# Designing a minibinder against Hypoxic response protein 1

Target, the bacterial Hypoxic response protein 1: MQTVGQLLTKSSGGLATVDPSASVLDALRLMAERNIGAVLVVEGRDLMGIFTERHYARKVILEGRSSVDTAVRDVMSTELYTVEPSQSVDECMALMTDRFVRHLPVVGDGQLIGIVSIGDLVKSTIAEQEQTIDELTRYIGA

Starting design, a 65-residue minibinder: SSESEITVKKIKKKIKKIKKKDPKAAKEFEELLKVAMKPKNEQGNYPLFEFLLKMIQFFFKLLFQ

The predicted pose of the binder on its target:
Amino acid sequence: MQTVGQLLTKSSGGLATVDPSASVLDALRLMAERNIGAVLVVEGRDLMGIFTERHYARKVILEGRSSVDTAVRDVMSTELYTVEPSQSVDECMALMTDRFVRHLPVVGDGQLIGIVSIGDLVKSTIAEQEQTIDELTRYIGA
Amino acid sequence: SSESEITVKKIKKKIKKIKKKDPKAAKEFEELLKVAMKPKNEQGNYPLFEFLLKMIQFFFKLLFQ
């Protein structure tokens, strides 16, 4: 049973943020460079919103907007659901399901420290189950 | 490189299919592709190709499912 904090220590790369005035293109470039599906929108120390690949598809492409000419603040989600590093993978899965989100900003001690995706949680769960199966298989085969 | 050529060819093929259903979306993806093909003198990588392919594949699912 893993916590969000444990997931974050396994990842590399810095926190991926953009300013609210950044273009959607700037956000996409950062997503591409970091191989991630979301960036956080931060002004100073304030978490203002989140912009994701899904937002790009639904709020930029399908609405006929241009990534060069659209600021992230105009298409980002401002309905933020955050978690703490001590919260479990199961708690994060439940929150994502209840709020229909696939990414959660992680805030510890009033500081933005990371982001977890549903993909991160699924990978963690699968890896844990595979390790349990491997341990049982070795016991039985010995 | 030949891997980059394959990725660009794959992207263009999907954009062409999108164009039949959503010309505005196709135009946006074509513009993104131009940005992704700009010379990268400092990093030497084409990270936007892989990202763009992923986004087009996701969008393709939205249109053709």
């Amino acid at each position: 049973m893993q916590t969000v904090g444990q997931l974050l220590t396994k990842s590399s790369g810095g926190l991926a943020t953009v300013d609210p005035s950044a273009s959607v293109l700037d956000a996409l470039r950062l997503m591409a460079e970091r191989n991630i599906g979301a960036v956080l929108v931060v002004e100073g120390r304030d978490l203002m919103g989140i912009f994701t690949e899904r937002h790009y598809a639904r709020k930029v492409i399908l609405e006929g907007r241009s990534s060069v000419d659209t600021a992230v603040r105009d298409v980002m989600s401002t309905e933020l659901y955050t978690v703490e590093p001590s919260q479990s993978v199961d708690e994060c899965m439940a929150l994502m399901t209840d709020r229909f989100v696939r990414h959660l900003p992680v805030v510890g001690d009033g500081q933005l420290i990371g982001i977890v995706s549903i993909g991160d949680l699924v990978k963690s769960t699968i890896a844990e189950q595979e390790q349990t199966i491997d341990e049982l298989t070795r016991y039985i085969g010995a | 490189s030949s891997e980059s050529e394959i990725t660009v060819k794959k992207i263009k093929k999907k954009i062409k299919k999108i164009k039949k259903k959503d010309p505005k979306a196709a135009k946006e993806f074509e513009e993104l592709l131009k940005v992704a093909m700009k010379p990268k003198n400092e990093q030497g990588n084409y990270p936007l190709f892989e990202f763009l392919l992923k986004m087009i594949q996701f969008f393709f699912k939205l249109l053709f499912q």

The site is largely helical. The target offers hydrophobic side chains at Leu25, Leu28, Ala32, Tyr56, Ile61 and Leu62, alongside the acidic Glu53 and the polar Ser67.

The binder meets this surface with helices 2 and 3. Its Glu28 hydrogen-bonds to target Tyr56 and Ser67, and its Lys54 forms a salt bridge with target Glu53. Binder Phe29, Leu32, Val35, Leu48, Phe51, Met55, Phe58 and Phe59 supply nonpolar packing.

All structures and effects on binding here are computational predictions, not measurements. Each mutant is built on and compared with the reference, the best design so far, beginning with the starting design.

## E28Q, P47I and F58E

When E28Q, P47I and F58E are introduced, the predicted complex is weaker. The mutant cannot be placed reliably, so we reason from the old contacts. Gln28 removes the charge from a hydrogen-bond acceptor serving target Tyr56 and Ser67. Glu58 puts a carboxylate where a ring lay against target Ala57, and Ile47 replaces a proline at the edge of the interface. Any of these could contribute.

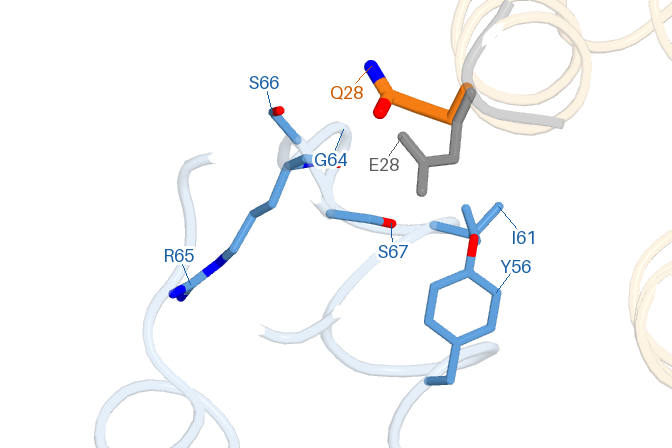
E28Q near target Tyr56, Ile61 and Ser67, with the old side chain gray, the new one orange and target residues blue. In every panel, a dashed line is a polar contact in that particular model; the text follows the consensus of the predictions, so the two can differ.

## E28W and L32E

For the E28W, L32E mutant, predicted binding deteriorates, and its position on the target is uncertain. Tryptophan cannot accept hydrogen bonds as binder Glu28 does. Binder Leu32 normally rests against target Leu28 and Tyr56, where a glutamate would probably pay heavily for shedding its water.

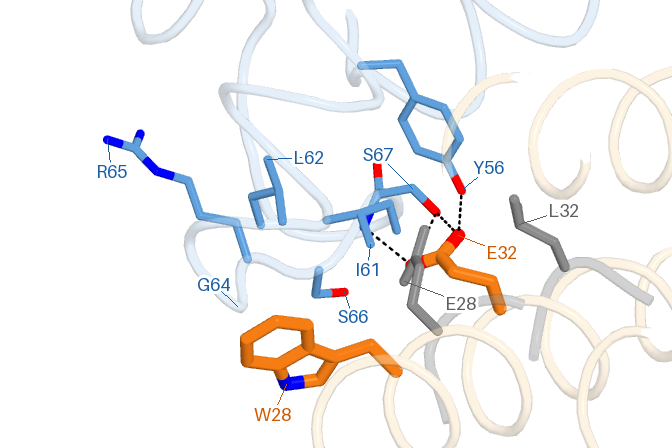
E28W and L32E, with target Tyr56, Ile61, Leu62 and Ser67.

## E42K and M55K

E42K with M55K has essentially no predicted effect, so the reference stays. Binder position 42 lies in a loop and makes no lasting contact in either form. Lys55 trades methionine's packing against target Glu53 and Tyr56 for a salt bridge to Glu53. Meanwhile, binder Lys54 loses its own bridge, and Phe58 leaves target Ala57. Gains and losses plausibly cancel.

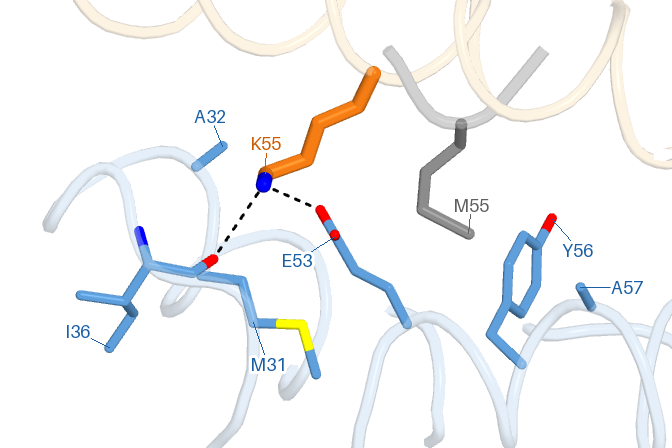
M55K, with target Met31, Ile36, Glu53 and Tyr56.

## K54L and F59V

Following K54L and F59V, the target is expected to be bound about as well as by the reference, and neither mutation is kept. Leu54 gives up the salt bridge to target Glu53. The small Val59 only grazes target Ile61, whereas phenylalanine covered Ile61 and Leu62. New packing may compensate: binder Phe51, Met55 and Phe58 reach target Tyr56, Ala57 and Leu62, respectively.

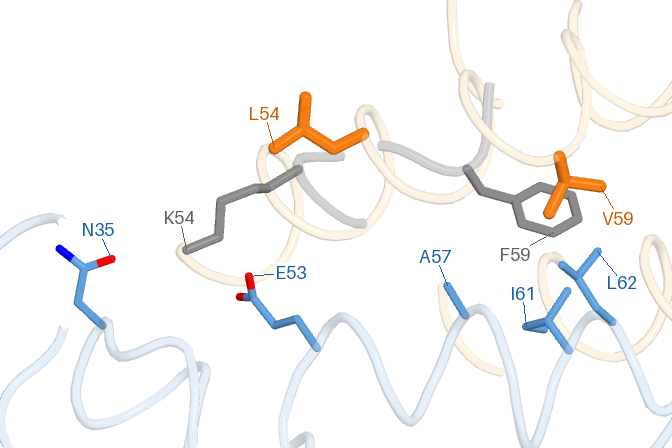
K54L and F59V, with target Glu53, Ala57, Ile61 and Leu62.

## F51Y and L62I

Against the reference, the F51Y, L62I mutant is predicted to bind more weakly. No dependable arrangement emerges. Binder Phe51 sits against target Leu28, Ala32 and Glu53, where an added hydroxyl may lack room or a partner. Binder Leu62 only brushes target Ala57, but a β-branched isoleucine could also unsettle helix 3.

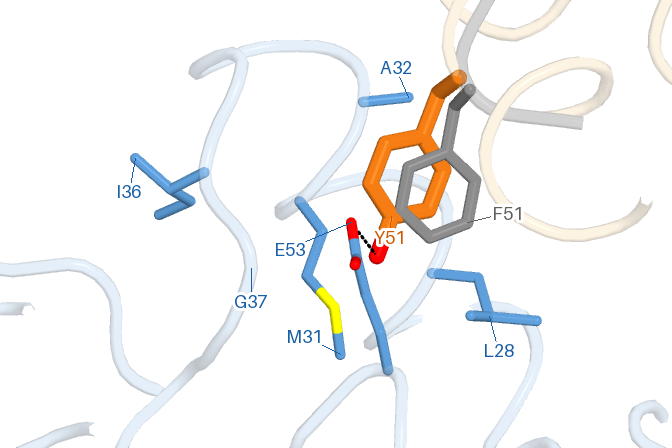
F51Y, with target Leu28, Met31, Ala32 and Glu53.

## F51W, M55Y and F59E

When F51W, M55Y and F59E are introduced, the modelled complex is weaker, and its geometry is unresolved. Binder positions 51 and 55, a helical turn apart, both grow and may crowd the surface around target Glu53. Glu59 also brings charge to where phenylalanine covered the hydrophobic target Ile61 and Leu62.

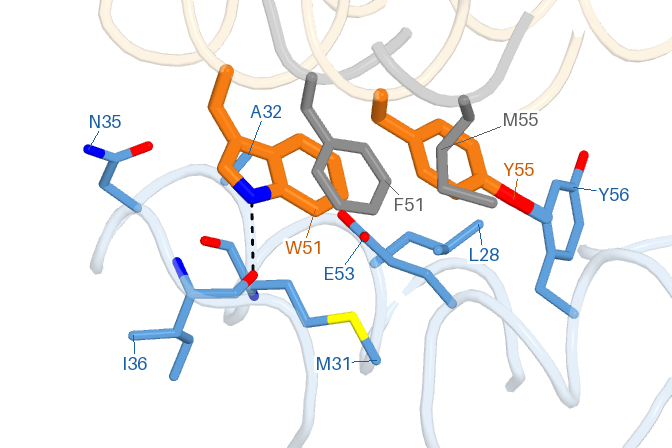
F51W and M55Y, with target Leu28, Ala32, Glu53 and Tyr56.

## E31L and F51N

For the E31L, F51N mutant, predicted binding improves greatly, and it becomes the reference. Asn51 gives up the ring's contacts with target Leu28 and Glu53, but hydrogen-bonds to the backbone of target Ala32 and lies against Ala32 and Asn35. Leu31 lightly touches target Leu25, Ser67 and Val68, where glutamate made no lasting contact.

The binder also shifts. Its Leu52 reaches target Ala32, and its Met55 moves from target Tyr56 onto Leu28 and Met31. The binder's Lys54 salt bridge and the Phe58 contact with target Ala57 disappear. A smaller, polar residue at 51 may let helix 3 settle into a better position, although the two mutations are not tested separately.

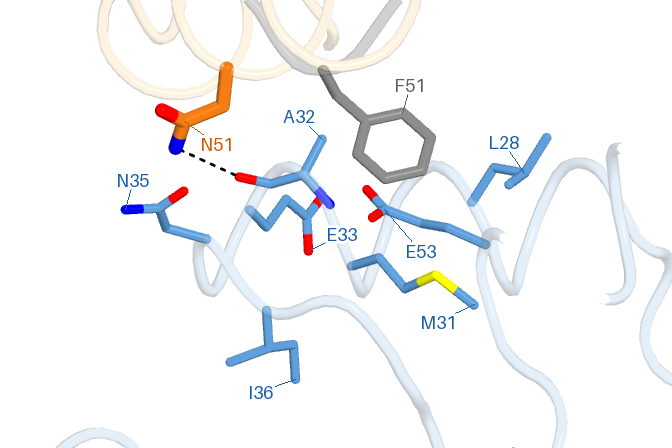
F51N, with target Leu28, Ala32, Asn35 and Glu53.

## E28D, L48K and M55A

E28D with L48K and M55A is predicted to be strongly unfavorable. The mutant has no trustworthy placement, but each change suggests a cost. Asp28 keeps the charge yet may be too short to reach target Tyr56 and Ser67. Ala55 removes most of a side chain that touched target Leu28, Met31, Ala32 and Glu53. Lys48 replaces leucine's nonpolar contact with target Ala32 and Glu33.

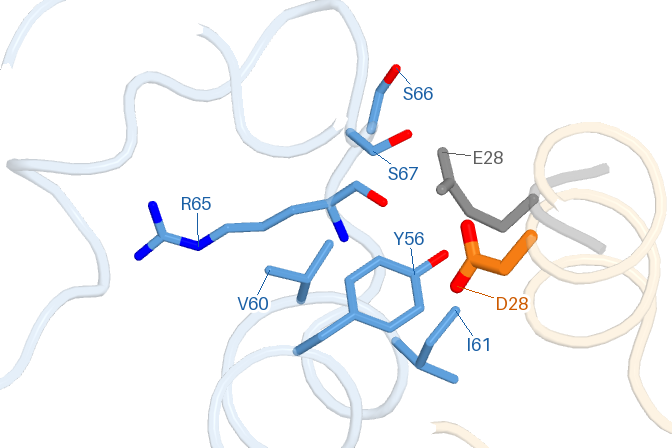
E28D overlaid on the reference pose, with target Tyr56, Ile61 and Ser67.

## Q43E, L52F and M55K

Following Q43E, L52F and M55K, the target is expected to be bound far less well than by the reference. The new contacts cannot be established. Binder Gln43 is a loop residue with no steady partner, while Leu52 lies against target Ala32, where a rigid ring may fit poorly. M55K was tolerated earlier, though before the binder shifted, so we cannot simply blame the lysine.

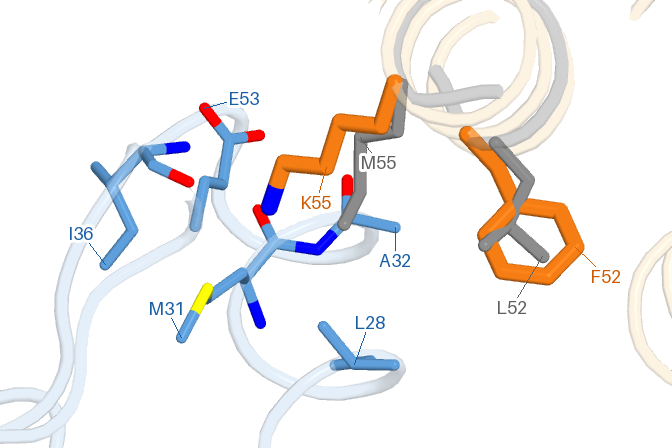
L52F and M55K overlaid on the reference pose, with target Leu28, Met31, Ala32 and Glu53.

## K24E, L31V and M55R

Against the reference, the K24E, L31V, M55R mutant is computed to bind far more weakly, with no well-defined pose. Glu24 reverses a charge beside target Gly64, and Val31 shortens a side chain that only just reached the target. Arg55 could in principle pair with target Glu53, but its broad guanidinium group may not fit beside target Leu28 and Met31.

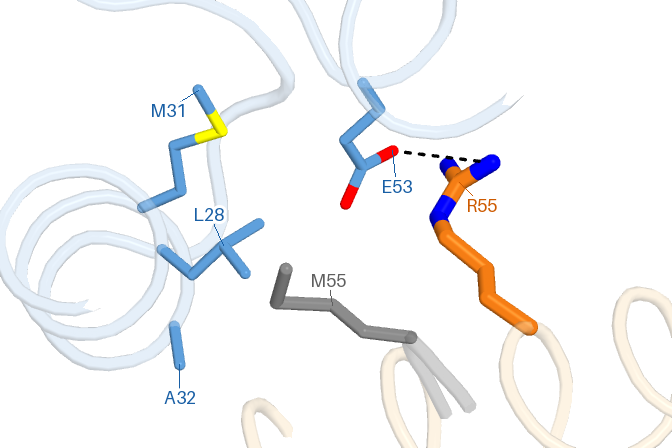
M55R, with target Leu28, Met31, Ala32 and Glu53.

## P47R and L52F

When P47R and L52F are introduced, the predicted complex is far weaker. Arg47 loses proline's slight contact with target Ala32, while Phe52 keeps target Ala32 and adds Leu28. Binder Leu31 and Phe49 gain packing, but binder Lys24, Glu28 and Leu48 lose contact with target Gly64, Ser66 and Ala32, respectively.

These exchanges do not explain so large a drop. Bulk at binder position 52 is one suspect, and losing the proline early in helix 3 is another.

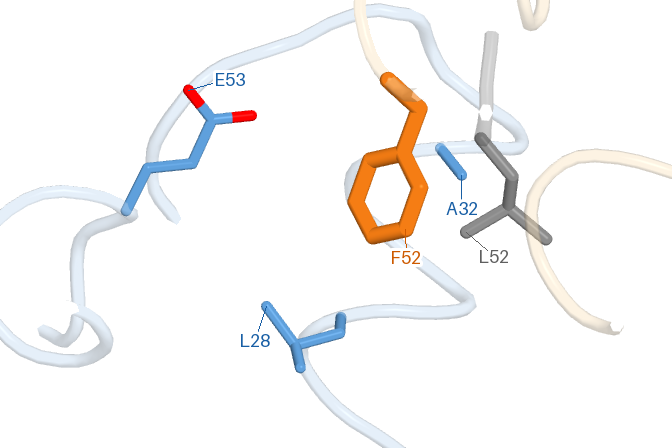
L52F, with target Leu28, Ala32 and Glu53.

## P47Y, M55V and F59Y

For the P47Y, M55V, F59Y mutant, predicted binding deteriorates sharply, and no reliable complex is found. The short, branched Val55 probably cannot span target Leu28, Met31 and Glu53 as methionine does. Tyr59 adds a hydroxyl to a ring that, in this reference, lies against target Glu53 and Tyr56. Binder Pro47 is also lost again, so the causes remain entangled.

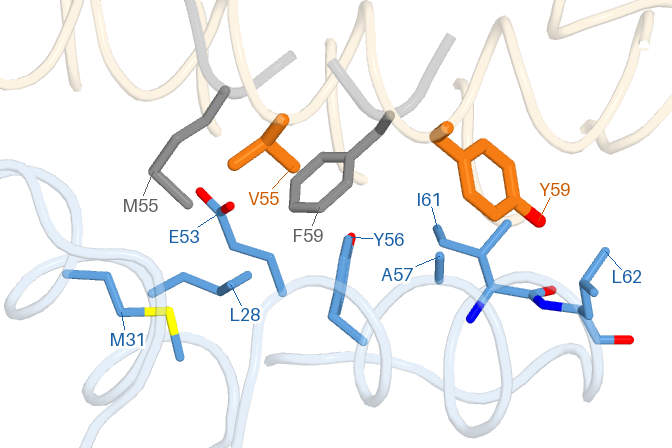
M55V and F59Y overlaid on the reference pose, with target Leu28, Met31, Glu53 and Tyr56.

## M55K, F58H and L63A

M55K with F58H and L63A is predicted to be favorable, and this mutant becomes the reference. Lys55 retains methionine's packing against target Met31 and Ala32, and adds a salt bridge to target Glu53 and a hydrogen bond to the backbone of target Ile36. Lysine suits such a mixed site because it carries a charged tip on a slender hydrocarbon chain.

His58 hydrogen-bonds to target Glu53, which phenylalanine merely touched. Ala63 loses target Ala57 but keeps Ile61 and Leu62. Elsewhere, binder Glu28 trades packing against target Ile61 and Ser66 for Tyr56, while binder Leu31 and Phe59 settle against target Val68 and Leu28, respectively.

M55K has now appeared in neutral, much weaker and stronger predictions, so its value probably depends on the pose and the accompanying mutations.

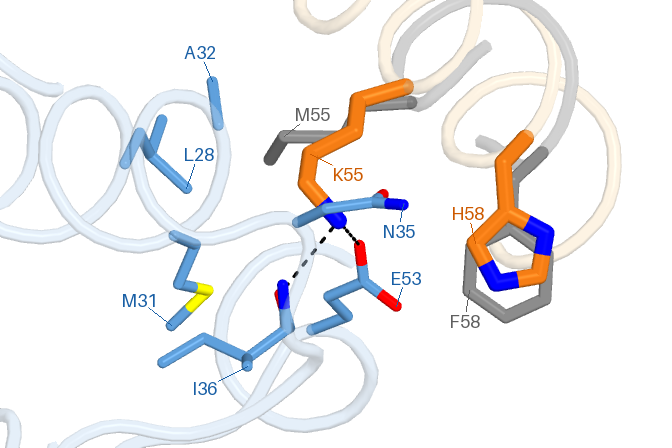
M55K and F58H, with target Met31, Ala32, Ile36 and Glu53.

## V35T, Q43E and L52F

Following V35T, Q43E and L52F, the target is expected to be bound far less well than by the reference, and the binder's placement is unclear. Thr35 substitutes a hydroxyl for a methyl group beside the nonpolar target Leu25. Every mutant containing L52F has fared much worse, which casts suspicion on the ring, although it never appears alone.

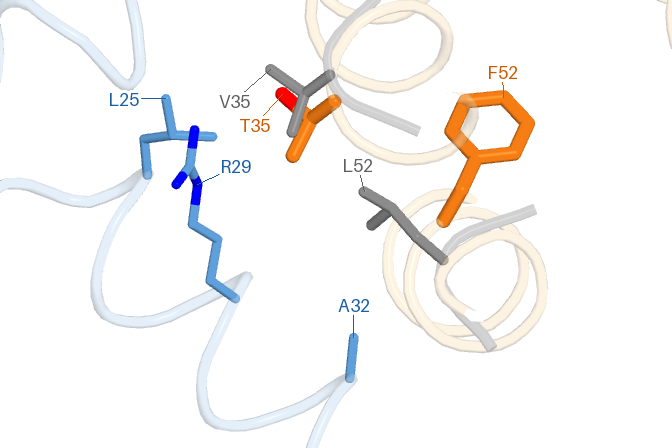
V35T and L52F overlaid on the reference pose, with target Leu25, Arg29 and Ala32.

## K34S and Q65N

Against the reference, the K34S, Q65N mutant is predicted to be about equivalent, and it is not carried forward. Neither binder position, one in helix 2 and the other at the C-terminus, engages the target steadily before or after mutation.

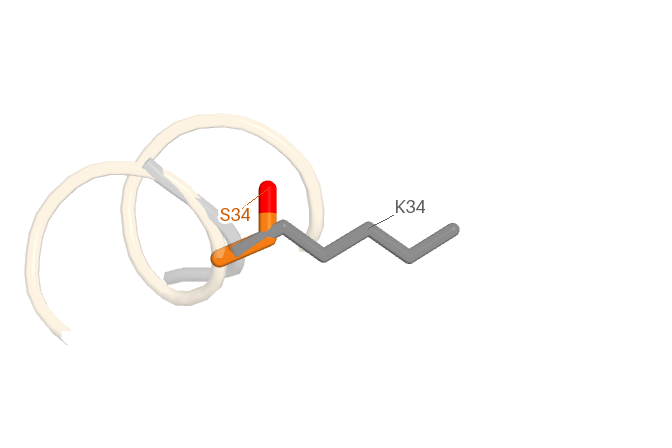
K34S, with no target residue near enough to be drawn.

## A25S, L32H and K55Y

When A25S, L32H and K55Y are introduced, the modelled complex is far weaker and has no settled geometry. Tyr55 cannot reproduce lysine's salt bridge to target Glu53. His32 brings a polar ring to where leucine met target Leu28 and Tyr56, and Ser25 adds polarity near target Ile61. The changes at 55 and 32 seem the likelier causes, as they disturb firmer contacts.

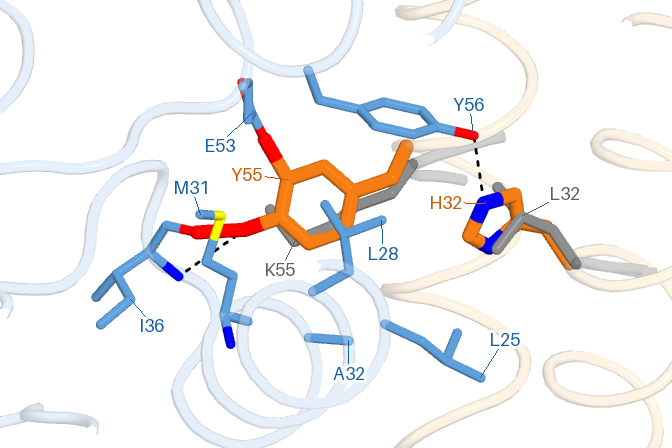
L32H and K55Y, with target Leu28, Ile36, Glu53 and Tyr56.

## S2K and L52M

For the S2K, L52M mutant, predicted binding persists essentially unchanged, and the reference stays. Binder position 2, in helix 1, has no steady contact either way. Met52 keeps the contact with target Ala32 and also reaches Arg29. A flexible chain may fit here more easily than a phenyl ring.

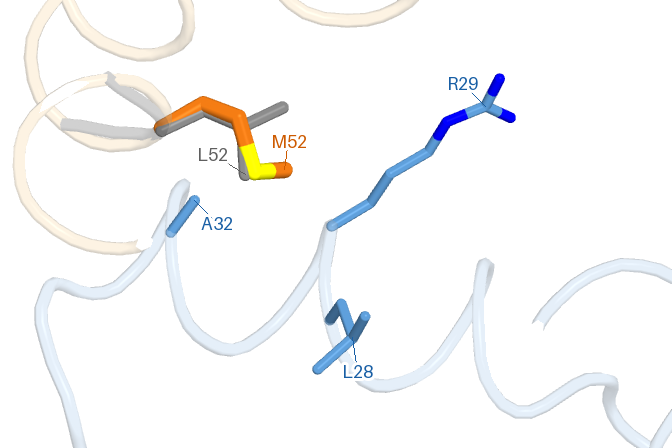
L52M, with target Leu28, Arg29 and Ala32.

## The final design

The best design overall: SSESEITVKKIKKKIKKIKKKDPKAAKEFELLLKVAMKPKNEQGNYPLFENLLKKIQHFFKLAFQ

It carries E31L, F51N, M55K, F58H and L63A. Its interface is modelled with confidence, and it is predicted to bind far better than the starting design.

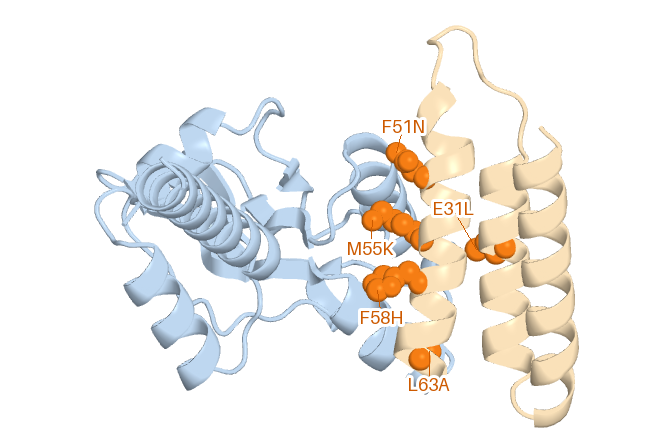
The final complex, with the target pale blue, the binder pale orange and the side chains that differ from the start as orange spheres.

## What this target wants from a binder

On binder helix 2, the predictions favor glutamate at 28, hydrogen-bonded to target Tyr56 and Ser67. Around it, they favor nonpolar side chains: Phe29 against target Ile61, Leu31 against target Val68, Leu32 against target Leu28 and Tyr56, and Val35 against target Leu25.

On helix 3, they favor a polar stripe. Binder Asn51 bonds to the backbone of target Ala32, Lys55 reaches target Glu53 and the Ile36 backbone, and His58 also engages target Glu53. Hydrophobic packing flanks this stripe: binder Leu48 and Leu52 cover target Ala32, with methionine tolerated at 52, and binder Phe59 meets target Leu28 and Tyr56. At the helix's end, binder Leu62, Ala63 and Phe64 cover the surface around target Ala57, Ile61 and Leu62.

The predictions disfavor mutants that replace binder Glu28 or Pro47, put polar groups at 32 or 35, enlarge the ring at 51, or place phenylalanine at 52. The same holds for short, aromatic or arginine side chains at 55. Because these mutations all come in combinations, each warning is an inference. Overall, the favored binder covers the target's hydrophobic surface while giving its Glu53 and nearby backbone well-placed polar partners.